Substitutions in a minibinder against a small primase-like protein

Target, the small primase-like protein of Thermoplasmatales archaeon E-plasma: MQVPVLVEGNHDVEALREIGFKGHIIKINRGLSLDIFAEKIARNFPDVIILMDFDRKGKSIKERLVILLKSYGCNINGDLWDFIMKNYNIKSVEDIPWLVRKVLSDSEFGIKNRF

Starting binder, 64 residues: MSEEIKEIKELLEKAIKKSSGSEREMFERYYKLVERVEKEGKDAKKLLAVIYFITKLQLIANGQ

Computed backbone of the complex, before any changes:
């Protein structure tokens, strides 16, 4: 049973794949109202992870999506996003690969990821 | 720091147990990194946070 990760767009999907995440990723469907999108998600998935950008727009989308998903009975995991935001000053999921590379490169342990 | 390292090592052990191939190798490398941080006593908060994020994301997505 996989818990999907909800993201805003293609660049976020690419970012998660770049850091090695192999699980289920779902983009917000911009052809649907957020209400209809949330209902479809909740119908198929009892639990979700939300990784929206932490700028004003992403925060607004996350807040609405949390309310809608909860109203349809879906459980939301936001702990992981809160953790990374607490420890880093980044605003976008697409910045995560840069963050990973920077932290690994600054480390005295010298580990380099290969393609 | 000691509690953070213990928690991260437990997460990595779970991730290693539930993974295979290149994914398992990645988590095993992270485990060795955490052990080096532990032994050397260096402040590596950023590295530990990144390892925690990647490991936890994969475990949660797999229903853990």
């Amino acid at each position: 049973m996989q818990v999907p990760v909800l993201v805003e767009g293609n660049h976020d999907v690419e970012a998660l794949r770049e850091i090695g995440f192999k699980g289920h990723i779902i983009k917000i469907n911009r052809g649907l109202s957020l209400d209809i999108f949330a209902e479809k998600i909740a119908r198929n998935f009892p639990d979700v992870i939300i990784l929206m950008d932490f700028d004003r727009k992403g925060k607004s989308i996350k807040e609405r999506l949390v309310i809608l998903l909860k109203s349809y009975g879906c459980n939301i995991n936001g702990d992981l996003w809160d953790f990374i935001m607490k420890n880093y000053n980044i605003k976008s999921v697409e910045d995560i690969p840069w963050l990973v590379r920077k932290v690994l490169s600054d480390s005295e342990f010298g580990i380099k990821n290969r393609f | 720091m000691s509690e953070e390292i213990k928690e991260i090592k437990e997460l990595l052990e779970k991730a290693i147990k539930k993974s295979s191939g290149s994914e398992r190798e990645m988590f095993e490398r992270y485990y060795k990194l955490v052990e080096r941080v532990e032994k050397e006593g260096k402040d590596a908060k950023k590295l530990l946070a990144v390892i925690y994020f990647i490991t936890k994301l994969q475990l949660i997505a797999n229903g853990q």

The site is a largely hydrophobic surface that includes target Ile19, Phe21, Ile49, Leu51, Leu80, Phe83, Ile84 and Ile96. The starting binder lays its third helix across it, while its second helix meets target Phe109. All structures and effects on binding described here are inferred by computation, not observed. Substitutions are always in the binder, and each step starts from the parent sequence, the best design up to that point.

In step 1, there is reason to expect that Lys45Tyr/Lys56Glu/Leu57Ala weakens binding. In the parent sequence, Leu57 sits among target Phe21, Ile49, Leu51 and Leu80, binder Lys56 lies against target Leu80, and binder Lys45 grazes target Tyr88. The variant cannot be placed reliably on the target. Shortening the leucine probably leaves a hydrophobic gap, although the charge reversal or the new tyrosine may contribute.

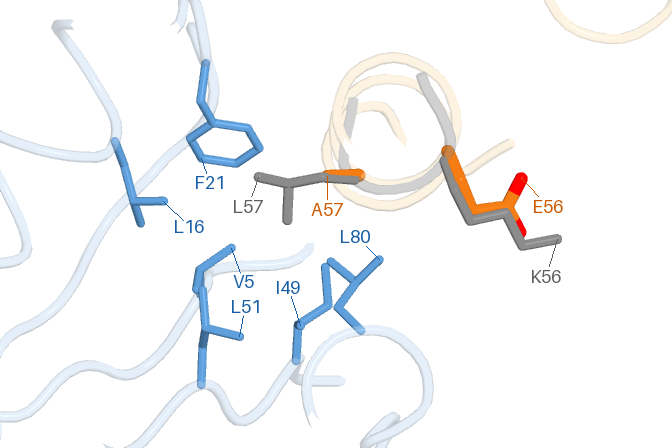
Leu57Ala and Lys56Glu, with old side chains in gray, new ones in orange, and target residues including Phe21, Ile49 and Leu80 in blue. Each close-up shows one of several predicted models, with close polar atoms joined by dashes; the text counts only contacts that most of the models share.

In step 2, Phe53Tyr/Ala61Leu appears detrimental to predicted binding. Binder Phe53 nestles among target Ile19, Leu80, Ile84 and Ile96, while binder Ala61 touches target Phe21 and forms a backbone-to-backbone hydrogen bond with target Val3. No dependable binding mode emerges for the variant. A hydroxyl is costly to bury among hydrocarbon groups, and leucine could push the paired backbones apart.

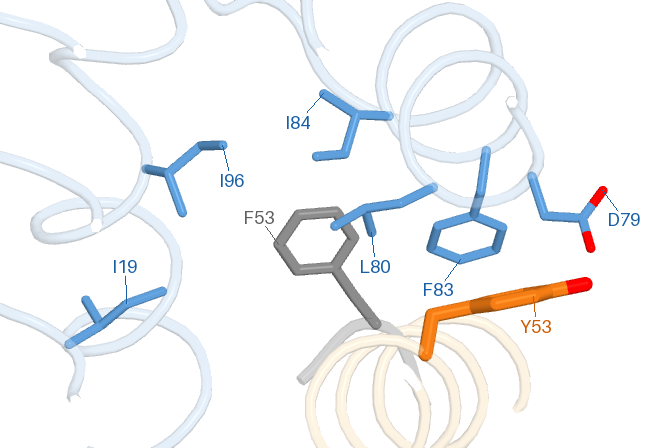
Phe53Tyr among target Ile19, Leu80, Ile84 and Ile96.

With Leu33Ala/Glu40Tyr applied in step 3, binding is predicted to be enhanced, and both substitutions are carried forward. Binder position 33 trades contact with target Phe109 for target Val103. Binder Glu40 has no steady partner, whereas the tyrosine hydrogen-bonds to target Asp106. The binder also shifts, so that its Met26 meets target Gly20, its Tyr30 bonds to the backbone of target Ile19, and its Tyr52 reaches target Ile84, while its Ile60 leaves target Asn77. The gain may reflect the new tyrosine, the repositioning or both.

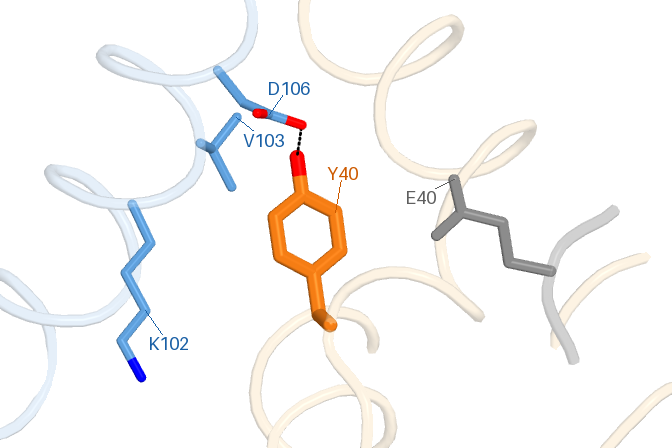
Glu40Tyr near target Lys102, Val103 and Asp106, with the old binder superimposed on the new pose.

In step 4, the Ser22Asp/Ala61Asn variant is predicted to bind far worse than the parent sequence. Binder Ser22 only brushes target Lys22, whereas binder Ala61 lies close against target Val3 and Phe21. The variant's placement is uncertain. A larger, polar side chain may fit poorly at position 61, but an effect of the aspartate cannot be excluded.

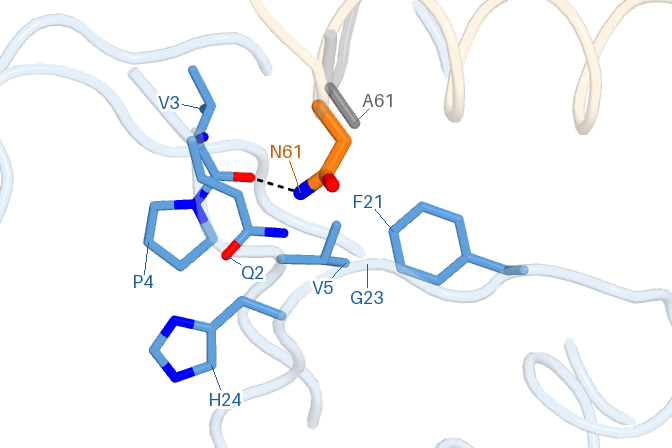
Ala61Asn beside target Val3, Val5 and Phe21.

In step 5, Asp43Asn/Val50Tyr is expected to make binding much weaker. Binder Asp43, in the loop before the third helix, rests on target Leu99, and binder Val50 on target Ile96. The variant yields no convincing complex. In this sequence context, the bulky ring or the loss of the loop's charge may be hard to accommodate.

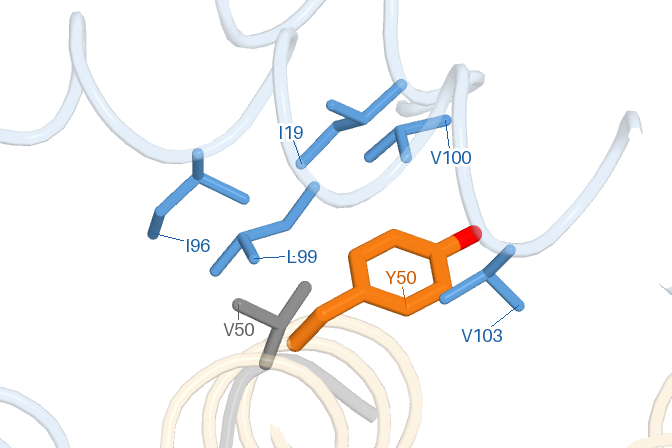
Val50Tyr near target Ile96, Leu99 and Val100.

In step 6, Glu23Arg/Lys56Phe appears highly detrimental to modelled binding. Binder Glu23 makes marginal contact with target Lys22, and binder Lys56 lies along target Leu80. With no reliable placement for the variant, the cause is open: arginine could repel the target lysine, and a rigid ring may not fit where a flexible chain does.

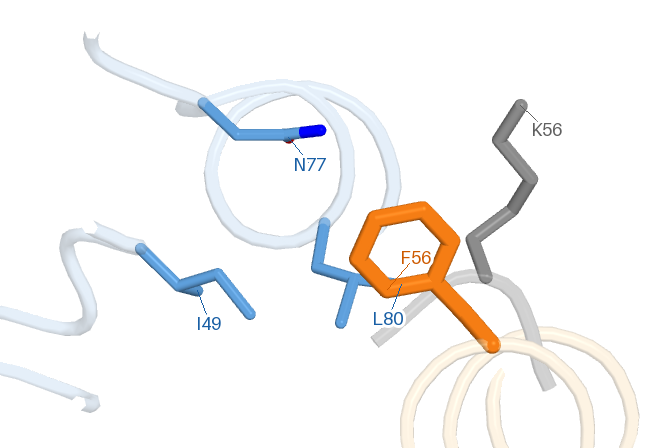
Lys56Phe beside target Ile49, Asn77 and Leu80.

With Leu47Tyr/Phe53Met applied in step 7, computed binding is reduced. Binder Tyr47 keeps the leucine's contact with target Val103 and adds a hydrogen bond to target Asp106. Binder Met53, however, touches only target Asp79, Leu80 and Phe83, whereas the phenylalanine reaches target Ile19, Leu51, Leu80, Trp81, Ile84 and Ile96. The binder moves, its Arg36 gaining a salt bridge to target Glu108 while its Met26, Tyr30 and Lys46 lose contacts. The added polar interactions seemingly fail to repay the lost packing.

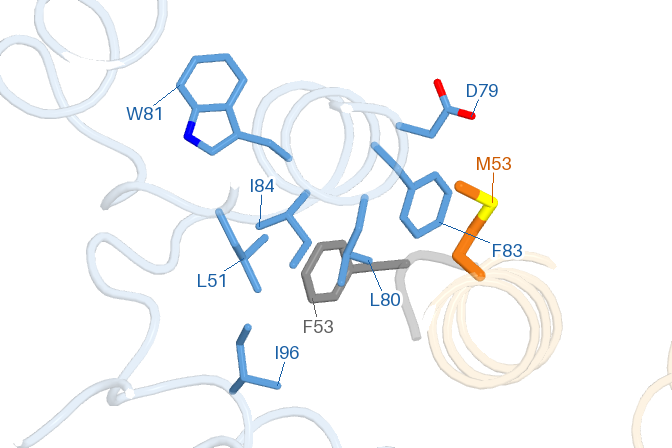
Phe53Met among target Leu51, Asp79, Leu80, Phe83 and Ile96.

In step 8, the Ala33Ile/Asp43Asn/Val50Tyr variant is predicted to bind far better, and it becomes the parent sequence. The binder settles into a new position. Its residue 50 moves from target Ile96 to Val100, its Tyr50 and Lys46 both form backbone hydrogen bonds to target Tyr88, and its Leu47 gains target Leu104. Binder residues 43 and 46 release target Leu99, and binder Tyr30 loses its bond to target Ile19.

Only Ala33Ile separates this variant from that of step 5, so the isoleucine is decisive in this combination. Its faint contact with target Leu104, replacing the alanine's contact with target Val103, does not explain so large a change. It may instead alter how the binder's helices pack around the tyrosine.

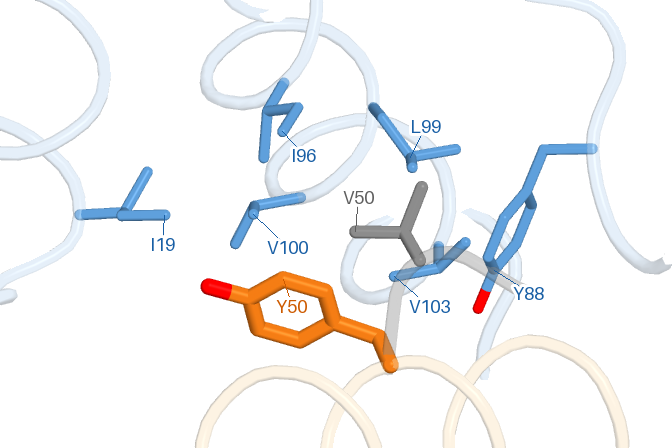
Val50Tyr near target Tyr88, Ile96 and Val100.

In step 9, there is reason to expect much weaker binding from Arg36Val/Ala49Met. Binder Arg36 lies against target Phe109, and binder Ala49 against target Phe83 and Asn87. The variant has no well-defined binding mode. Valine may be too short to reach its partner, and methionine too long for the space that alanine occupies.

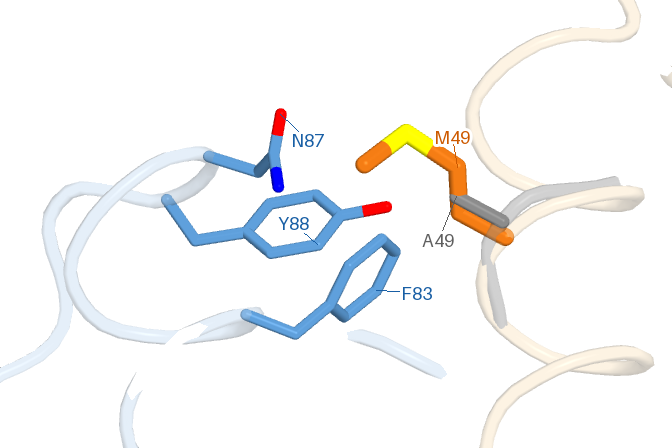
Ala49Met beside target Phe83, Asn87 and Tyr88.

In step 10, Lys46Arg/Leu47Glu appears very damaging to predicted binding. Binder Lys46 hydrogen-bonds to the backbone of target Asn87 and engages target Tyr88, while binder Leu47 contacts target Leu104. The variant's contacts cannot be assigned with confidence. A carboxylate is probably a poor neighbor for the target leucine, and arginine preserves lysine's charge but not its hydrogen-bonding geometry.

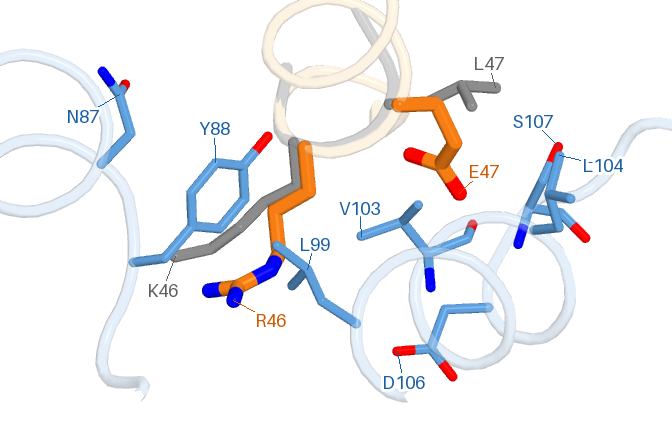
Lys46Arg and Leu47Glu near target Asn87, Tyr88 and Leu104, with the variant superimposed on the earlier pose.

With Phe53Met/Ala61Val applied in step 11, binding is expected to be greatly reduced. Binder Phe53 now contacts target Leu51, Leu80, Phe83, Ile84 and Ile96, and binder Ala61 still pairs with target Val3. No trustworthy complex results. Methionine may fill the pocket less fully, as step 7 suggests, and branched valine may crowd the backbone pairing.

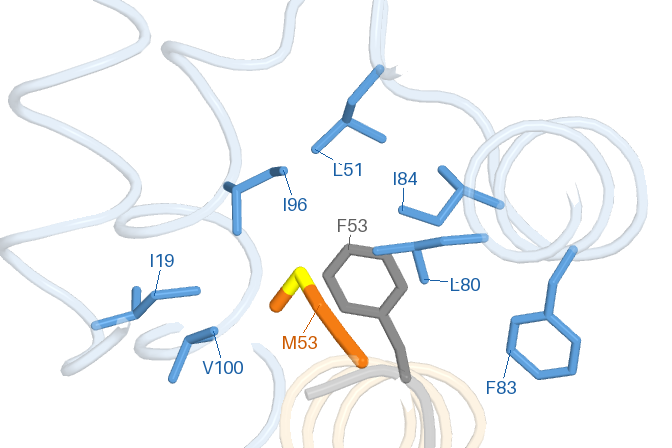
Phe53Met among target Leu51, Leu80, Phe83, Ile84 and Ile96.

In step 12, the computed binding of Ala49Trp/Gly63Phe is far worse than that of the parent sequence. Binder Ala49 faces target Phe83 and Asn87, and binder Gly63 skims target Met1 and Val3. Both small residues become large aromatics, and the variant cannot be positioned reliably. Crowding at either location is a plausible cause.

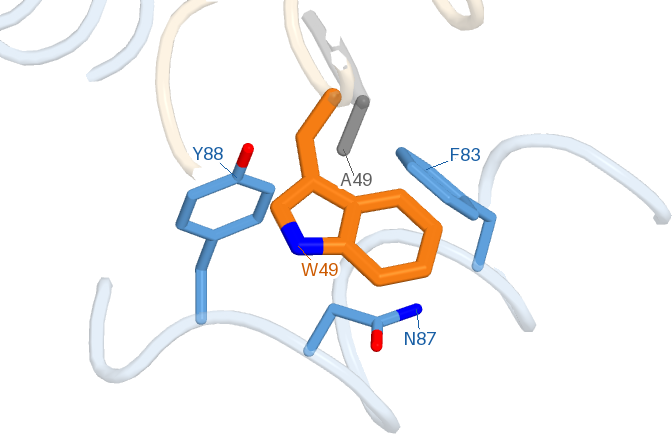
Ala49Trp beside target Phe83, Asn87 and Tyr88.

In step 13, Met26Tyr/Tyr52Val is expected to weaken binding greatly. Binder Met26 covers target Gly20, and binder Tyr52 leans on target Phe83. The variant's orientation is unresolved. Valine gives up a contact between aromatic rings, and tyrosine may follow the target backbone less readily than flexible methionine.

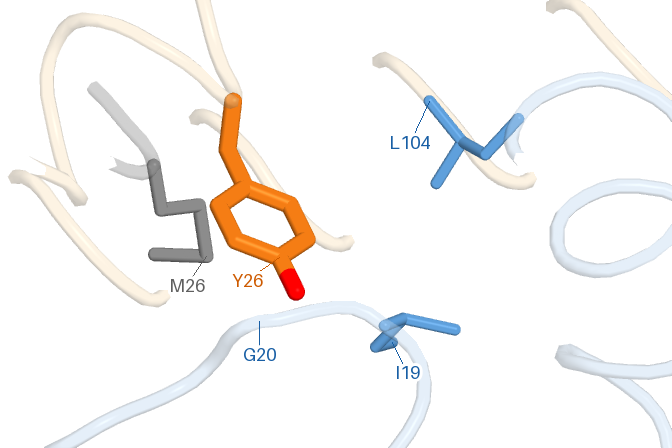
Met26Tyr near target Ile19, Gly20 and Leu104.

In step 14, Glu23Thr/Lys42Leu appears beneficial to predicted binding, and both substitutions enter the parent sequence. Binder Lys42 has no lasting target contact, but the leucine settles against target Glu108, Phe109 and Lys112. The neighboring binder Asn43 gains backbone hydrogen bonds with target Glu108, and binder Ile33 reaches target Phe109. Binder Thr23 touches target Lys22 less than the glutamate does. The contacts suggest that leucine anchors the loop on the aromatic ring and the nonpolar stems of the charged residues, although neither substitution is tested alone.

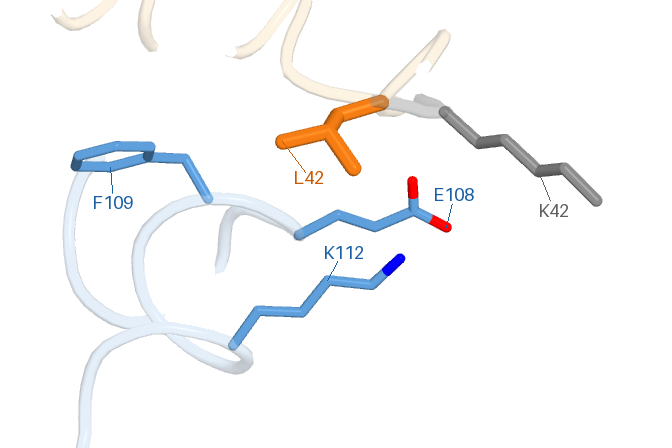
Lys42Leu beside target Glu108, Phe109 and Lys112.

With Met26Tyr/Ala49Gln applied in step 15, modelled binding is sharply reduced. Binder Met26 again starts on target Gly20, and binder Ala49 on target Phe83 and Asn87. The variant finds no clear placement. This is consistent with limited room at either position, but does not distinguish between them.

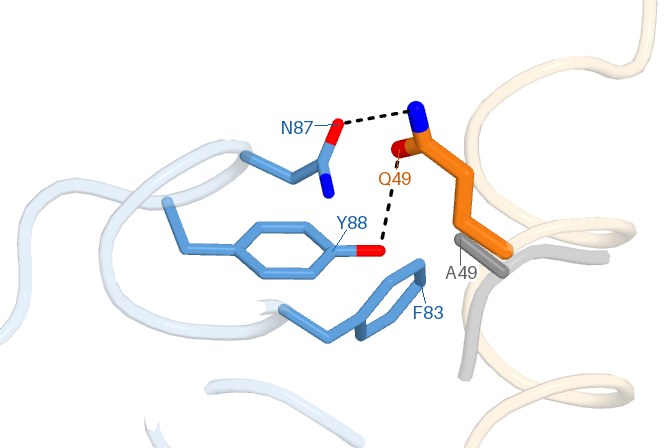
Ala49Gln beside target Phe83, Asn87 and Tyr88.

In step 16, the Phe53Trp/Ala61Tyr/Asn62Trp variant is predicted to bind far worse than the parent sequence. Binder Phe53 occupies the hydrophobic pocket, binder Ala61 adjoins target Val3 and Phe21, and binder Asn62 lightly touches target Met1 and Lys22. No credible complex is obtained, possibly because three enlarged side chains keep the helix from seating.

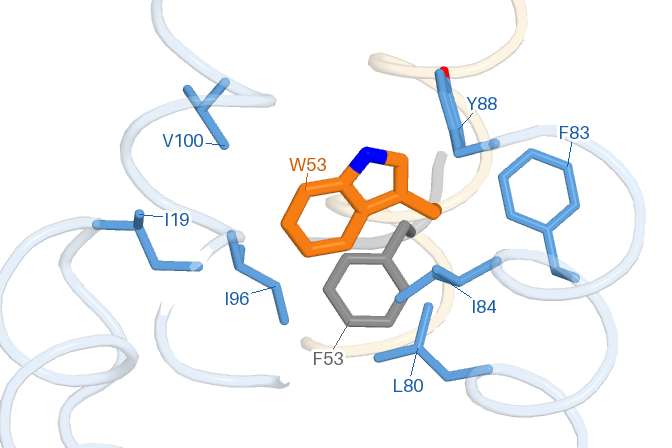
Phe53Trp among target Leu80, Phe83, Ile84 and Ile96.

The best design overall is that of step 14, which differs from the start by Glu23Thr/Leu33Ile/Glu40Tyr/Lys42Leu/Asp43Asn/Val50Tyr. It is predicted to bind far better than the starting binder, and its interface is modelled with confidence.

Final binder: MSEEIKEIKELLEKAIKKSSGSTREMFERYYKIVERVEKYGLNAKKLLAYIYFITKLQLIANGQ

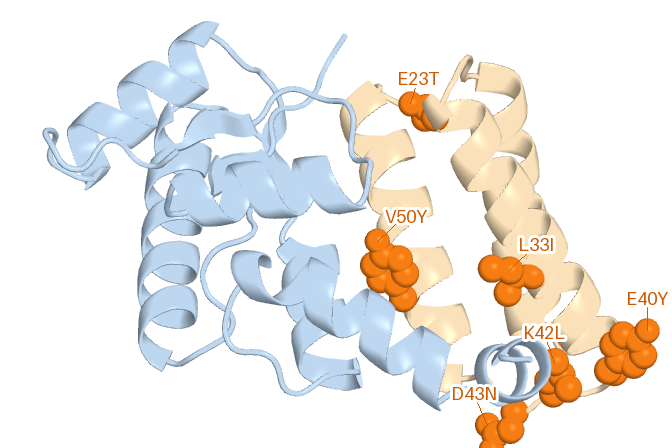
The final complex, with the target in pale blue, the binder in pale orange, and side chains that differ from the start as orange spheres.

The predictions favor a binder whose third helix carries a closely fitted hydrophobic face: phenylalanine at 53 in the pocket around target Leu80, Ile84 and Ile96, leucine at 57 against target Phe21 and Ile49, and isoleucines at 54 and 60 alongside. Binder Leu47, Tyr52 and Lys56 extend the packing, while binder Lys46 and Gln58 hydrogen-bond to the target backbone. Tyrosine at 50, introduced with asparagine at 43, is favored with isoleucine at 33 but not with alanine there. A second patch gathers binder Ile33, Arg36, Val37 and Leu42 around target Phe109, with backbone hydrogen bonds from binder Asn43 to target Glu108.

The predictions disfavor enlarging binder Ala49 or Ala61, replacing binder Phe53 with tyrosine, methionine or tryptophan, shortening binder Leu57, and placing glutamate at 47 or tyrosine at 26. Each of these changes occurs only alongside others, so the case is strongest where the pattern recurs with different replacements: alanine at 49 and 61, and phenylalanine at 53.